Exploring an antibody interface with a KTSC domain protein

The target, a KTSC domain-containing protein from Ideonella: MPSPPKPVATLDCQTLDGRTIFVTVAKEGRLYHLSTPGERSHICHPSVSSLDGVRREILLVYRARVVPTI

The starting antibody Fv: VH: EVQLVESGGGLVQPGGSLRLSCAASGFFFSNYLMNWVRQAPGKGLEWVSYINPGGDDTYYADSVKGRFTISRDNAKNSLYLQMNSLRAEDTAVYYCARGAGGIAVPGNLQPFYYWGQGTLVTVSS VL: DIVMTQSPLSLPVTPGEPASISCRSSQSLELPWGYYSLDWYLQKPGQSPQLLIYLISYRVSGVPDRFSGSGSGTDFTLKISRVEAEDVGVYYCMQTKPPPTFGQGTRLEIK

Co-folded model of the target and the binder:
Amino acid sequence: MPSPPKPVATLDCQTLDGRTIFVTVAKEGRLYHLSTPGERSHICHPSVSSLDGVRREILLVYRARVVPTI
Amino acid sequence: EVQLVESGGGLVQPGGSLRLSCAASGFFFSNYLMNWVRQAPGKGLEWVSYINPGGDDTYYADSVKGRFTISRDNAKNSLYLQMNSLRAEDTAVYYCARGAGGIAVPGNLQPFYYWGQGTLVTVSS
Amino acid sequence: DIVMTQSPLSLPVTPGEPASISCRSSQSLELPWGYYSLDWYLQKPGQSPQLLIYLISYRVSGVPDRFSGSGSGTDFTLKISRVEAEDVGVYYCMQTKPPPTFGQGTRLEIK
């Protein structure tokens, strides 16, 4: 049985229409999983292996950007 | 795995009615805004309608407004399109479509990442 | 409604050569932080459409890097650096400010 995805971060994001959402990033082996409350995880494409790749998936999946740190 | 399967297409006379269905699986259907998109034979894509997750906020292309009704049954993971007063120009393959994921809201529409195989509606006398 | 106009409508290409498809919108597609609500689809013969590029220039995972998108304001371009036989089909741009609208399509063919 595969292990459940292990959370590695929760990212503050803003949708492109200006709403705040929180995206949990988890790993199951080499696969990144993205989730928000009340939704099944989105499994990123296996080629996603970096934070930049995760940010692009967040743009695709949620129409949102990760809030920059100042 | 996300799957969308349309059904209910067929041949109908002008002025007739059809009800299309889209069976959804592999995701929490009730969390997603859903769309119908159509394509007349040999022609381009035309967005038809969307419905919000709760089923209470709908929007239609002008070409179908007043004749088509989008609905959903979240308990059955199903999306519907009731098409009334059909015209020859409604002849098309009808696709159901969903964004890639996340919270879908009308003001922040996602591109259509998941598509069904389509169901053909032919309106001909 | 925002009108999307594609050119050319028919694009015969020799394999290995570049291709360029233009899409213009009747209104600005600008979103906050310099994003634009413009996406590209490919419909291969006999298939449902598939998303290639979102927000002008972001490739869907698995789409080859020979596909690139660019543009701003109301003018957008999809480029294929070296066309392959598997790239045959109809390319659509779409904007996602409600109501969503598509360009009329560009049929890419091998000559």

Heavy and light chain residues carry the prefixes H: and L:, target residues carry none, and numbering is sequential along each chain. All structures and outcomes here come from prediction, and none has been measured.

The site centers on a helix bearing Arg56, Glu57, Leu59, Leu60, Val61 and Tyr62, followed by Arg63. Around it lie loops carrying Leu16 and Asp17, Gly38 to Arg40, and His45. Each mutant is compared with the reference, the best design so far, which is initially the starting antibody.

What does H:G26R + H:G102P do?

Result: The pair is predicted to be helpful and becomes the reference. In CDR-H3, H:Gly102 made a backbone hydrogen bond to Glu39, whereas proline rests against Glu39 and Tyr62 and may stiffen the loop. Arg63 changes partners, leaving H:Pro111, L:Leu55 and a salt bridge with L:Asp39 for H:Asn108 and H:Gln110. Position H:26 only grazes Arg40 before and after.

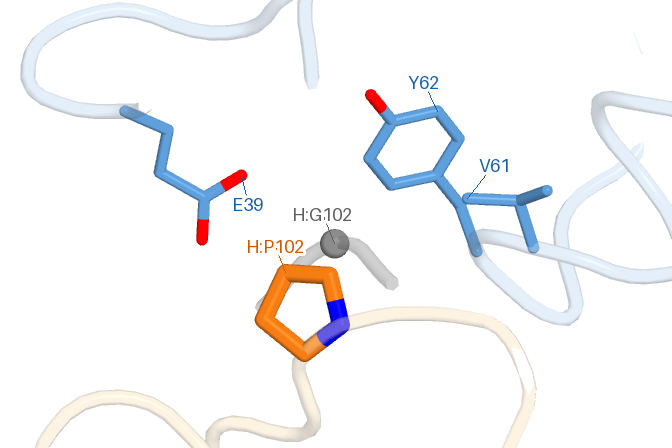
H:G102P beside Glu39, Val61 and Tyr62, with the old side chain gray, the new one orange and target residues blue. Only one of the repeated predictions is pictured each time, with dashes for its possible hydrogen bonds; the text follows the consensus of the predictions, so the two can differ.

How does H:V105P + L:Y54R fare?

Result: Predicted affinity falls sharply, and no reliable pose emerges. H:Val105 only brushed Asp17 and Arg19, but the framework residue L:Tyr54 covered Leu59 and Leu60 and hydrogen bonded to the Arg56 backbone. Arginine plausibly suits this greasy patch poorly, especially near another arginine.

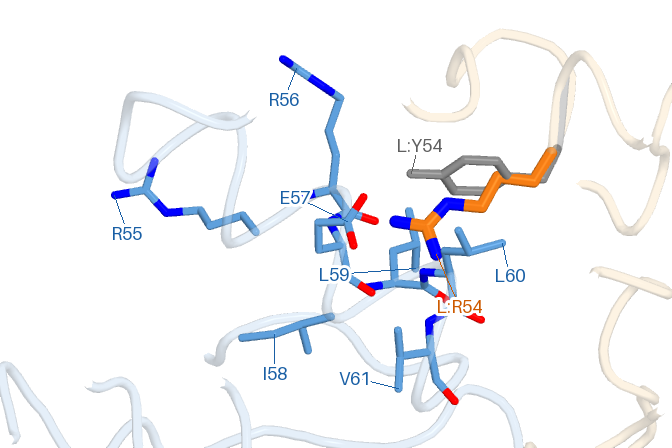
L:Y54R laid onto the reference pose, near Arg56, Leu59 and Leu60.

What about H:P102L + L:Y54K?

Result: The predicted effect is strongly negative, with no trustworthy model of the complex. Lysine also puts a charge where the tyrosine ring met two leucines, while leucine removes the proline beside Glu39 and Tyr62. Either could be responsible.

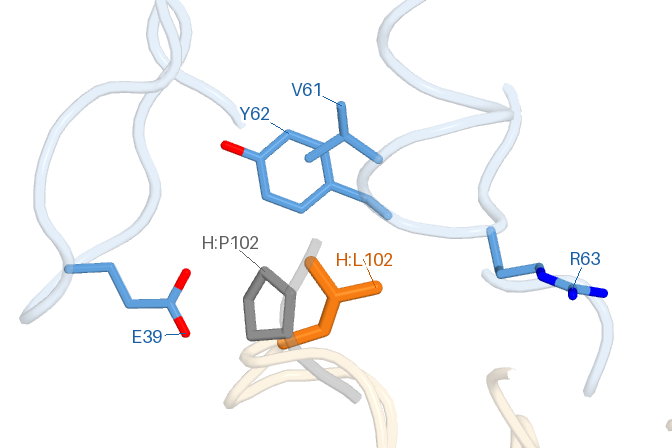
H:P102L with Glu39, Val61, Tyr62 and Arg63.

What happens with H:F28Y + L:Y54R?

Result: This mutant is predicted to bind far more weakly, and its placement is uncertain. Adding a hydroxyl to H:Phe28, which lay against Arg40, is a modest change. Suspicion falls on the loss of L:Tyr54, shared with the previous two mutants.

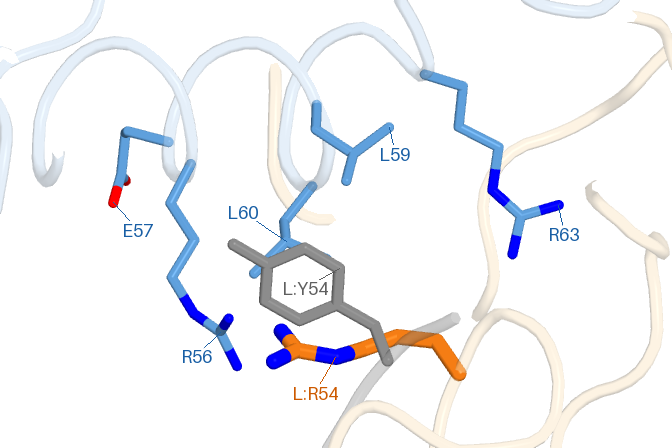
L:Y54R with Arg56, Glu57, Leu59, Leu60 and Arg63.

How does the interface respond to H:P111R + L:S61T?

Result: The pair is predicted to be highly deleterious and yields no dependable pose. H:Pro111 sat at the edge of Leu60 and Arg63, where a new arginine could meet repulsion. In CDR-L2, L:Ser61 touched His45 and hydrogen bonded to Glu57, and threonine's extra methyl may crowd that spot.

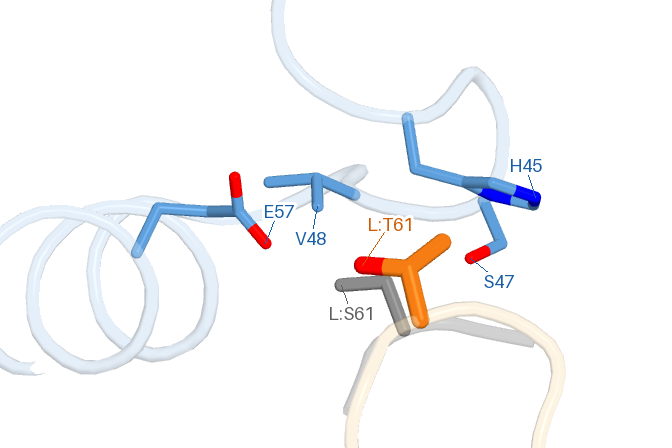
L:S61T laid onto the reference pose, near His45, Ser47, Val48 and Glu57.

What comes of H:A100I + L:Y35T + L:Y54L + L:S61N?

Result: Predicted binding is much weaker, and the model cannot place the antibody with confidence. Two tyrosines that covered Leu16, Leu59 and Leu60 shrink, while the small residues facing Leu60 and Val61 (H:Ala100) and His45 (L:Ser61) grow. The fit may suffer in several places at once.

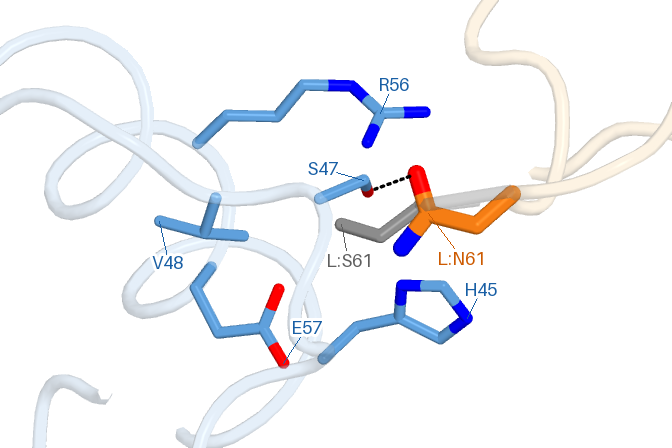
L:S61N with His45, Ser47, Val48, Arg56 and Glu57.

And H:F28T + L:W33F?

Result: These substitutions are predicted to be neutral, so the reference stays. Threonine barely reaches Arg40, where H:Phe28 had packed. In CDR-L1, phenylalanine keeps the tryptophan's contacts with Gln14, Leu16 and Arg65, losing only Thr15. Neither original ring seems essential.

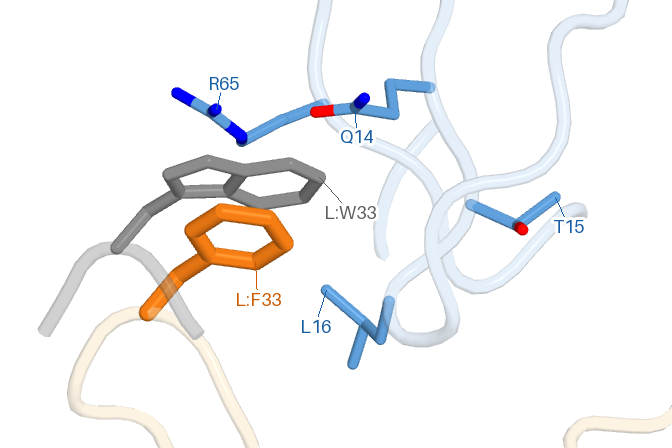
L:W33F with Gln14, Thr15, Leu16 and Arg65.

What is the effect of H:F28T + H:P106K + H:N108W + L:W33N?

Result: Predicted affinity rises, and all four are carried forward. L:Asn33 trades the tryptophan's broad packing for a hydrogen bond to the Leu16 backbone. H:Lys106 bonds to Asp17 through its own backbone, which, unlike proline's, has an NH to donate. H:Trp108 gives up the asparagine's bonds to Asp17 and Arg63 and finds no steady partner.

H:Thr28 only skims the Gly38 to Arg40 loop, but nearby H:Asn31 bonds to the Gly38 backbone and H:Tyr32 engages Glu39. These new polar contacts may explain the gain, though no single substitution can take credit.

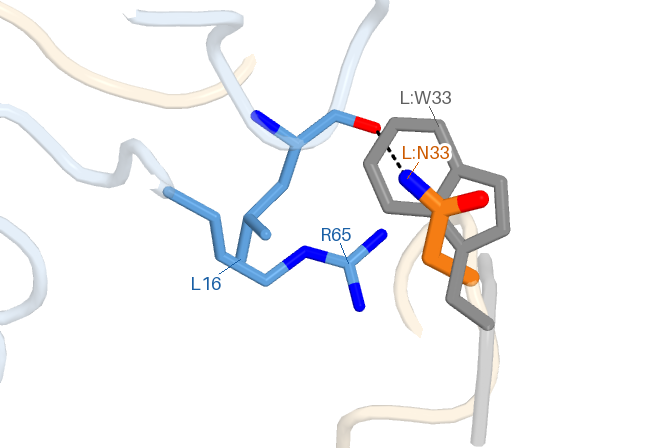
L:W33N beside Leu16 and Arg65, with the old binder laid onto the new pose.

Where does H:R26G + H:L33G + H:P102F + L:N33F lead?

Result: The combination is predicted to be very harmful. H:Phe102 still meets Tyr62, but L:Phe33 swaps the Leu16 backbone bond for packing. Neither new glycine holds a target contact, and the residues they replace had little or none. They may instead loosen CDR-H1, since H:Asn31 and H:Tyr32 lose their hydrogen bonds to Gly38 and Glu39.

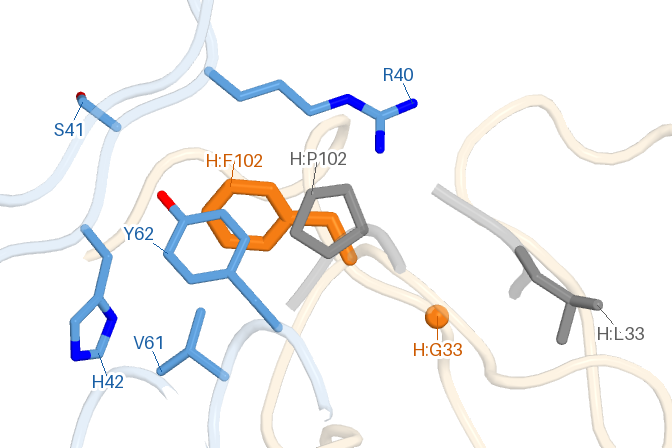
H:P102F and H:L33G with Arg40, Ser41, His42, Val61 and Tyr62.

What does H:T28D + H:A100N + H:A104Q + L:Y58D do?

Result: Predicted affinity drops steeply, leaving no credible pose. H:Asp28 brings a negative charge near Glu39 as well as Arg40, and glutamine enlarges H:Ala104, whose backbone bonded to Arg19. Polar groups also replace H:Ala100 against Leu60 and L:Tyr58 against Arg56 and Leu59, probably a poor match for the leucines.

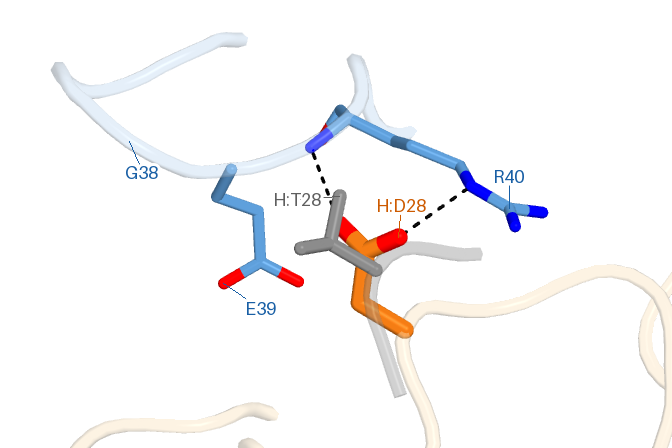
H:T28D with Gly38, Glu39 and Arg40.

How about H:Y114F + L:S61D?

Result: The predicted effect is strongly negative. H:Phe114 loses only a faint contact with His42. L:Asp61 touches His45 and Val48 and forms a salt bridge with Arg56, but it also sits close to Glu57, the serine's former hydrogen bond partner. That repulsion, or the added bulk, may outweigh the salt bridge.

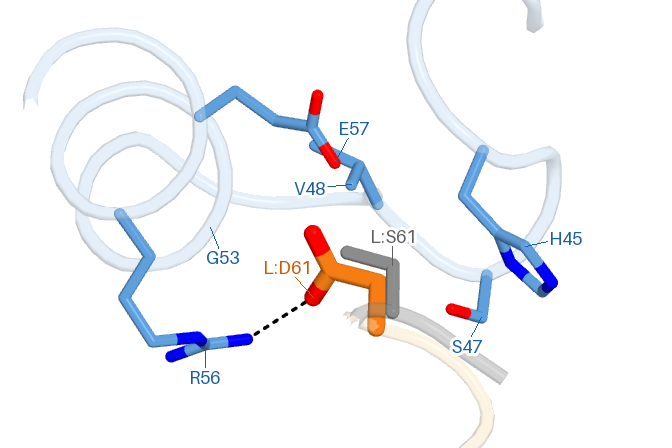
L:S61D among His45, Val48, Arg56 and Glu57.

What follows from H:N31S + H:L33A + H:A104V + H:K106P?

Result: The mutant is predicted to bind much more weakly. H:Pro106 loses the backbone bond to Asp17, while H:Val104 preserves the one to Arg19. H:Ser31 keeps a bond to Glu39 but not Gly38, and position H:33 remains out of contact. H:Tyr32 also leaves Glu39, and H:Ile103 leaves Ile21. New contacts from H:Trp108 and L:Tyr35 apparently do not compensate.

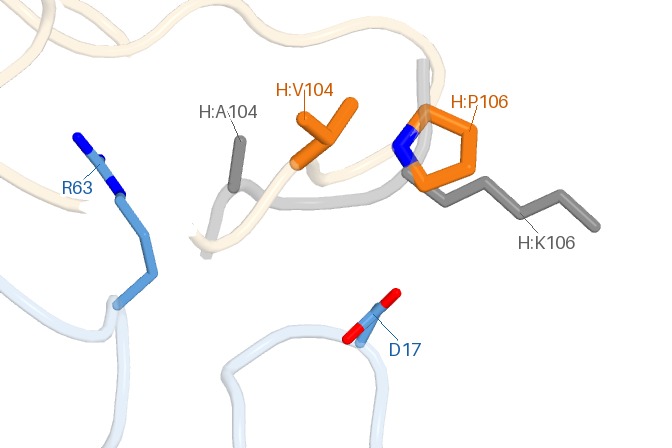
H:A104V and H:K106P with Asp17 and Arg63.

How does H:K106E + H:Q110G fare?

Result: It is predicted to be severely deleterious, with no convincing pose. Glutamate could still make the lysine's backbone bond, but it brings a like charge toward Asp17. Glycine removes a glutamine that lay against Arg63 and bonded to the backbone of Leu60 and Val61, a likely anchor at the helix end.

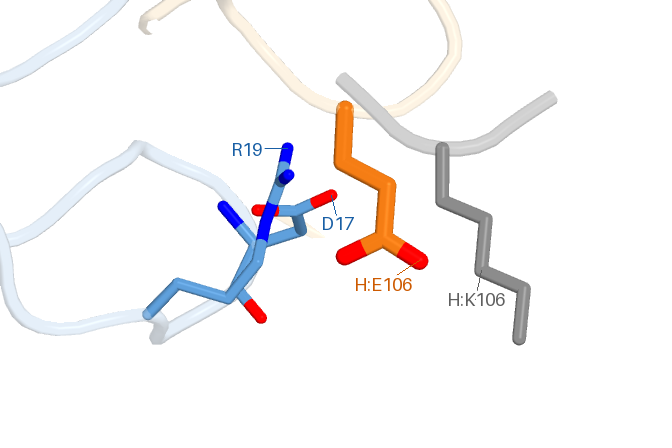
H:K106E laid onto the reference pose, near Asp17 and Arg19.

What happens with H:F27P + H:Y32F + H:V105Q + L:L31I?

Result: Predicted affinity falls. Without its hydroxyl, H:Phe32 loses Glu39, and H:Asn31 lets go of Gly38 and Glu39 too. H:Gln105 exchanges the valine's Leu16 contact for a bond to the Arg63 backbone. H:Pro27 sits more firmly on Arg40 than the phenylalanine did, and position L:31 still only grazes Leu16. The lost CDR-H1 bonds are a plausible cause.

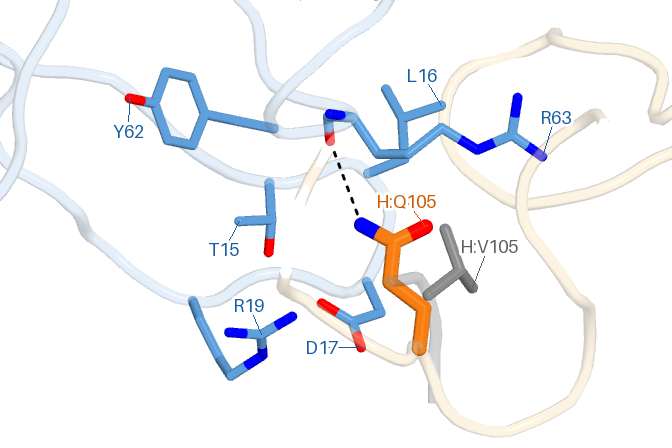
H:V105Q with Leu16, Asp17, Arg19 and Arg63.

What about L:I56A + L:S61A?

Result: The pair is predicted to be beneficial and becomes the reference. L:Ala61 stays against His45 without the serine's bond to Glu57, and position L:56 has no steady contact either way. H:Asn31 also loses its Glu39 bond, so the contacts do not explain the gain. Set beside the threonine, asparagine and aspartate mutants, this suggests that small size matters more at L:61 than hydrogen bonding.

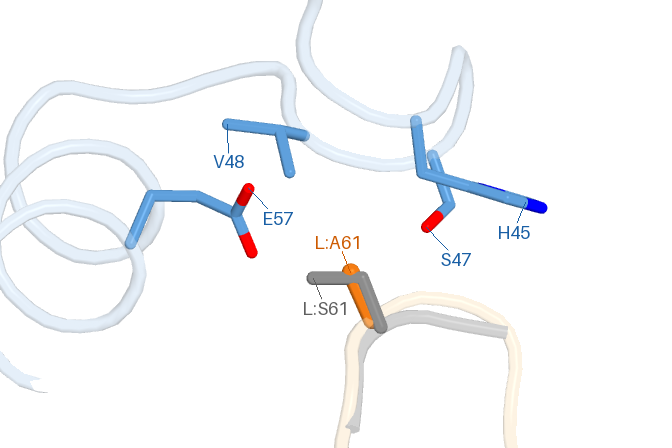
L:S61A with His45, Ser47, Val48 and Glu57.

What comes of H:R26E + L:Y54L + L:L55I + L:Y58F?

Result: The set is predicted to be very harmful. L:Leu54 still covers Leu59 and Leu60 but cannot bond to the Arg56 backbone, hinting that hydrophobicity alone is not enough there. L:Ile55 trades Arg63 for Leu16, L:Phe58 keeps Leu59 and adds Arg65, and H:Glu26 merely brushes Arg40, as arginine did. Further off, H:Thr28 and H:Gln110 lose bonds to the Arg40 and Leu60 backbones, and H:Pro102 slips off Tyr62.

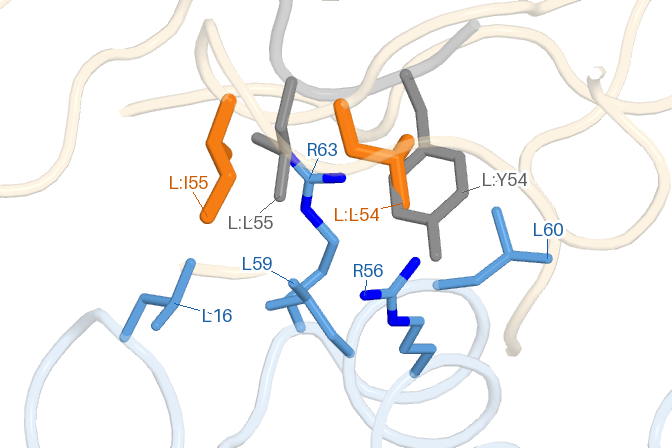
L:Y54L and L:L55I with Leu16, Arg56, Leu59, Leu60 and Arg63.

The best design overall carries H:G26R + H:F28T + H:G102P + H:P106K + H:N108W + L:W33N + L:I56A + L:S61A. It is predicted to bind far more tightly than the start, with a confidently modelled interface.

Its sequence: VH: EVQLVESGGGLVQPGGSLRLSCAASRFTFSNYLMNWVRQAPGKGLEWVSYINPGGDDTYYADSVKGRFTISRDNAKNSLYLQMNSLRAEDTAVYYCARGAGPIAVKGWLQPFYYWGQGTLVTVSS VL: DIVMTQSPLSLPVTPGEPASISCRSSQSLELPNGYYSLDWYLQKPGQSPQLLIYLASYRVAGVPDRFSGSGSGTDFTLKISRVEAEDVGVYYCMQTKPPPTFGQGTRLEIK

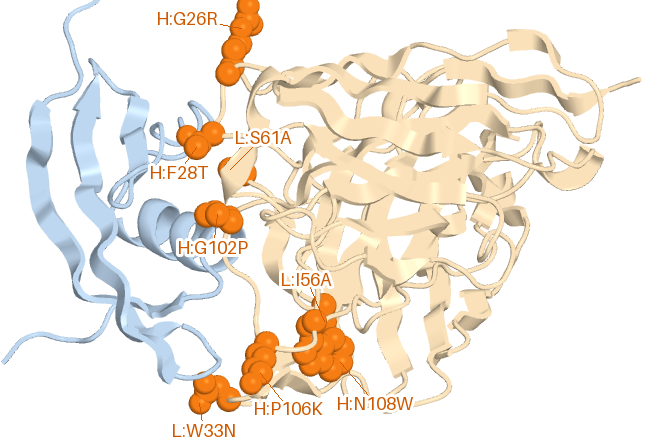
The final complex, with the target pale blue, the binder pale orange and side chains that differ from the start as orange spheres.

So what does this target want? Substitutions always came in groups, so each preference is an inference. The predictions favor nonpolar cover for Leu16, Leu59 and Leu60, supplied by L:Tyr35, L:Tyr54, L:Leu55, L:Tyr58, H:Ala100 and H:Tyr113. The best supported is tyrosine at L:54, offering both a ring and a hydrogen bond to the Arg56 backbone: every mutant replacing it fares far worse.

Around that core, they favor well-placed hydrogen bonds: H:Gln110 to Arg63 and the helix end, H:Tyr32 to Glu39, H:Thr28 to the Arg40 backbone, L:Asn33 to the Leu16 backbone, and the main chain of H:Ala104 and H:Lys106 to Arg19 and Asp17. They also favor proline at H:102 and isoleucine at H:103 against Tyr62, and a small alanine at L:61 against His45.

The things to avoid, on these predictions, are charged or polar replacements over the helix leucines, anything larger than serine at L:61, proline or an acid at H:106, and CDR-H1 changes that pull H:Tyr32 away from Glu39.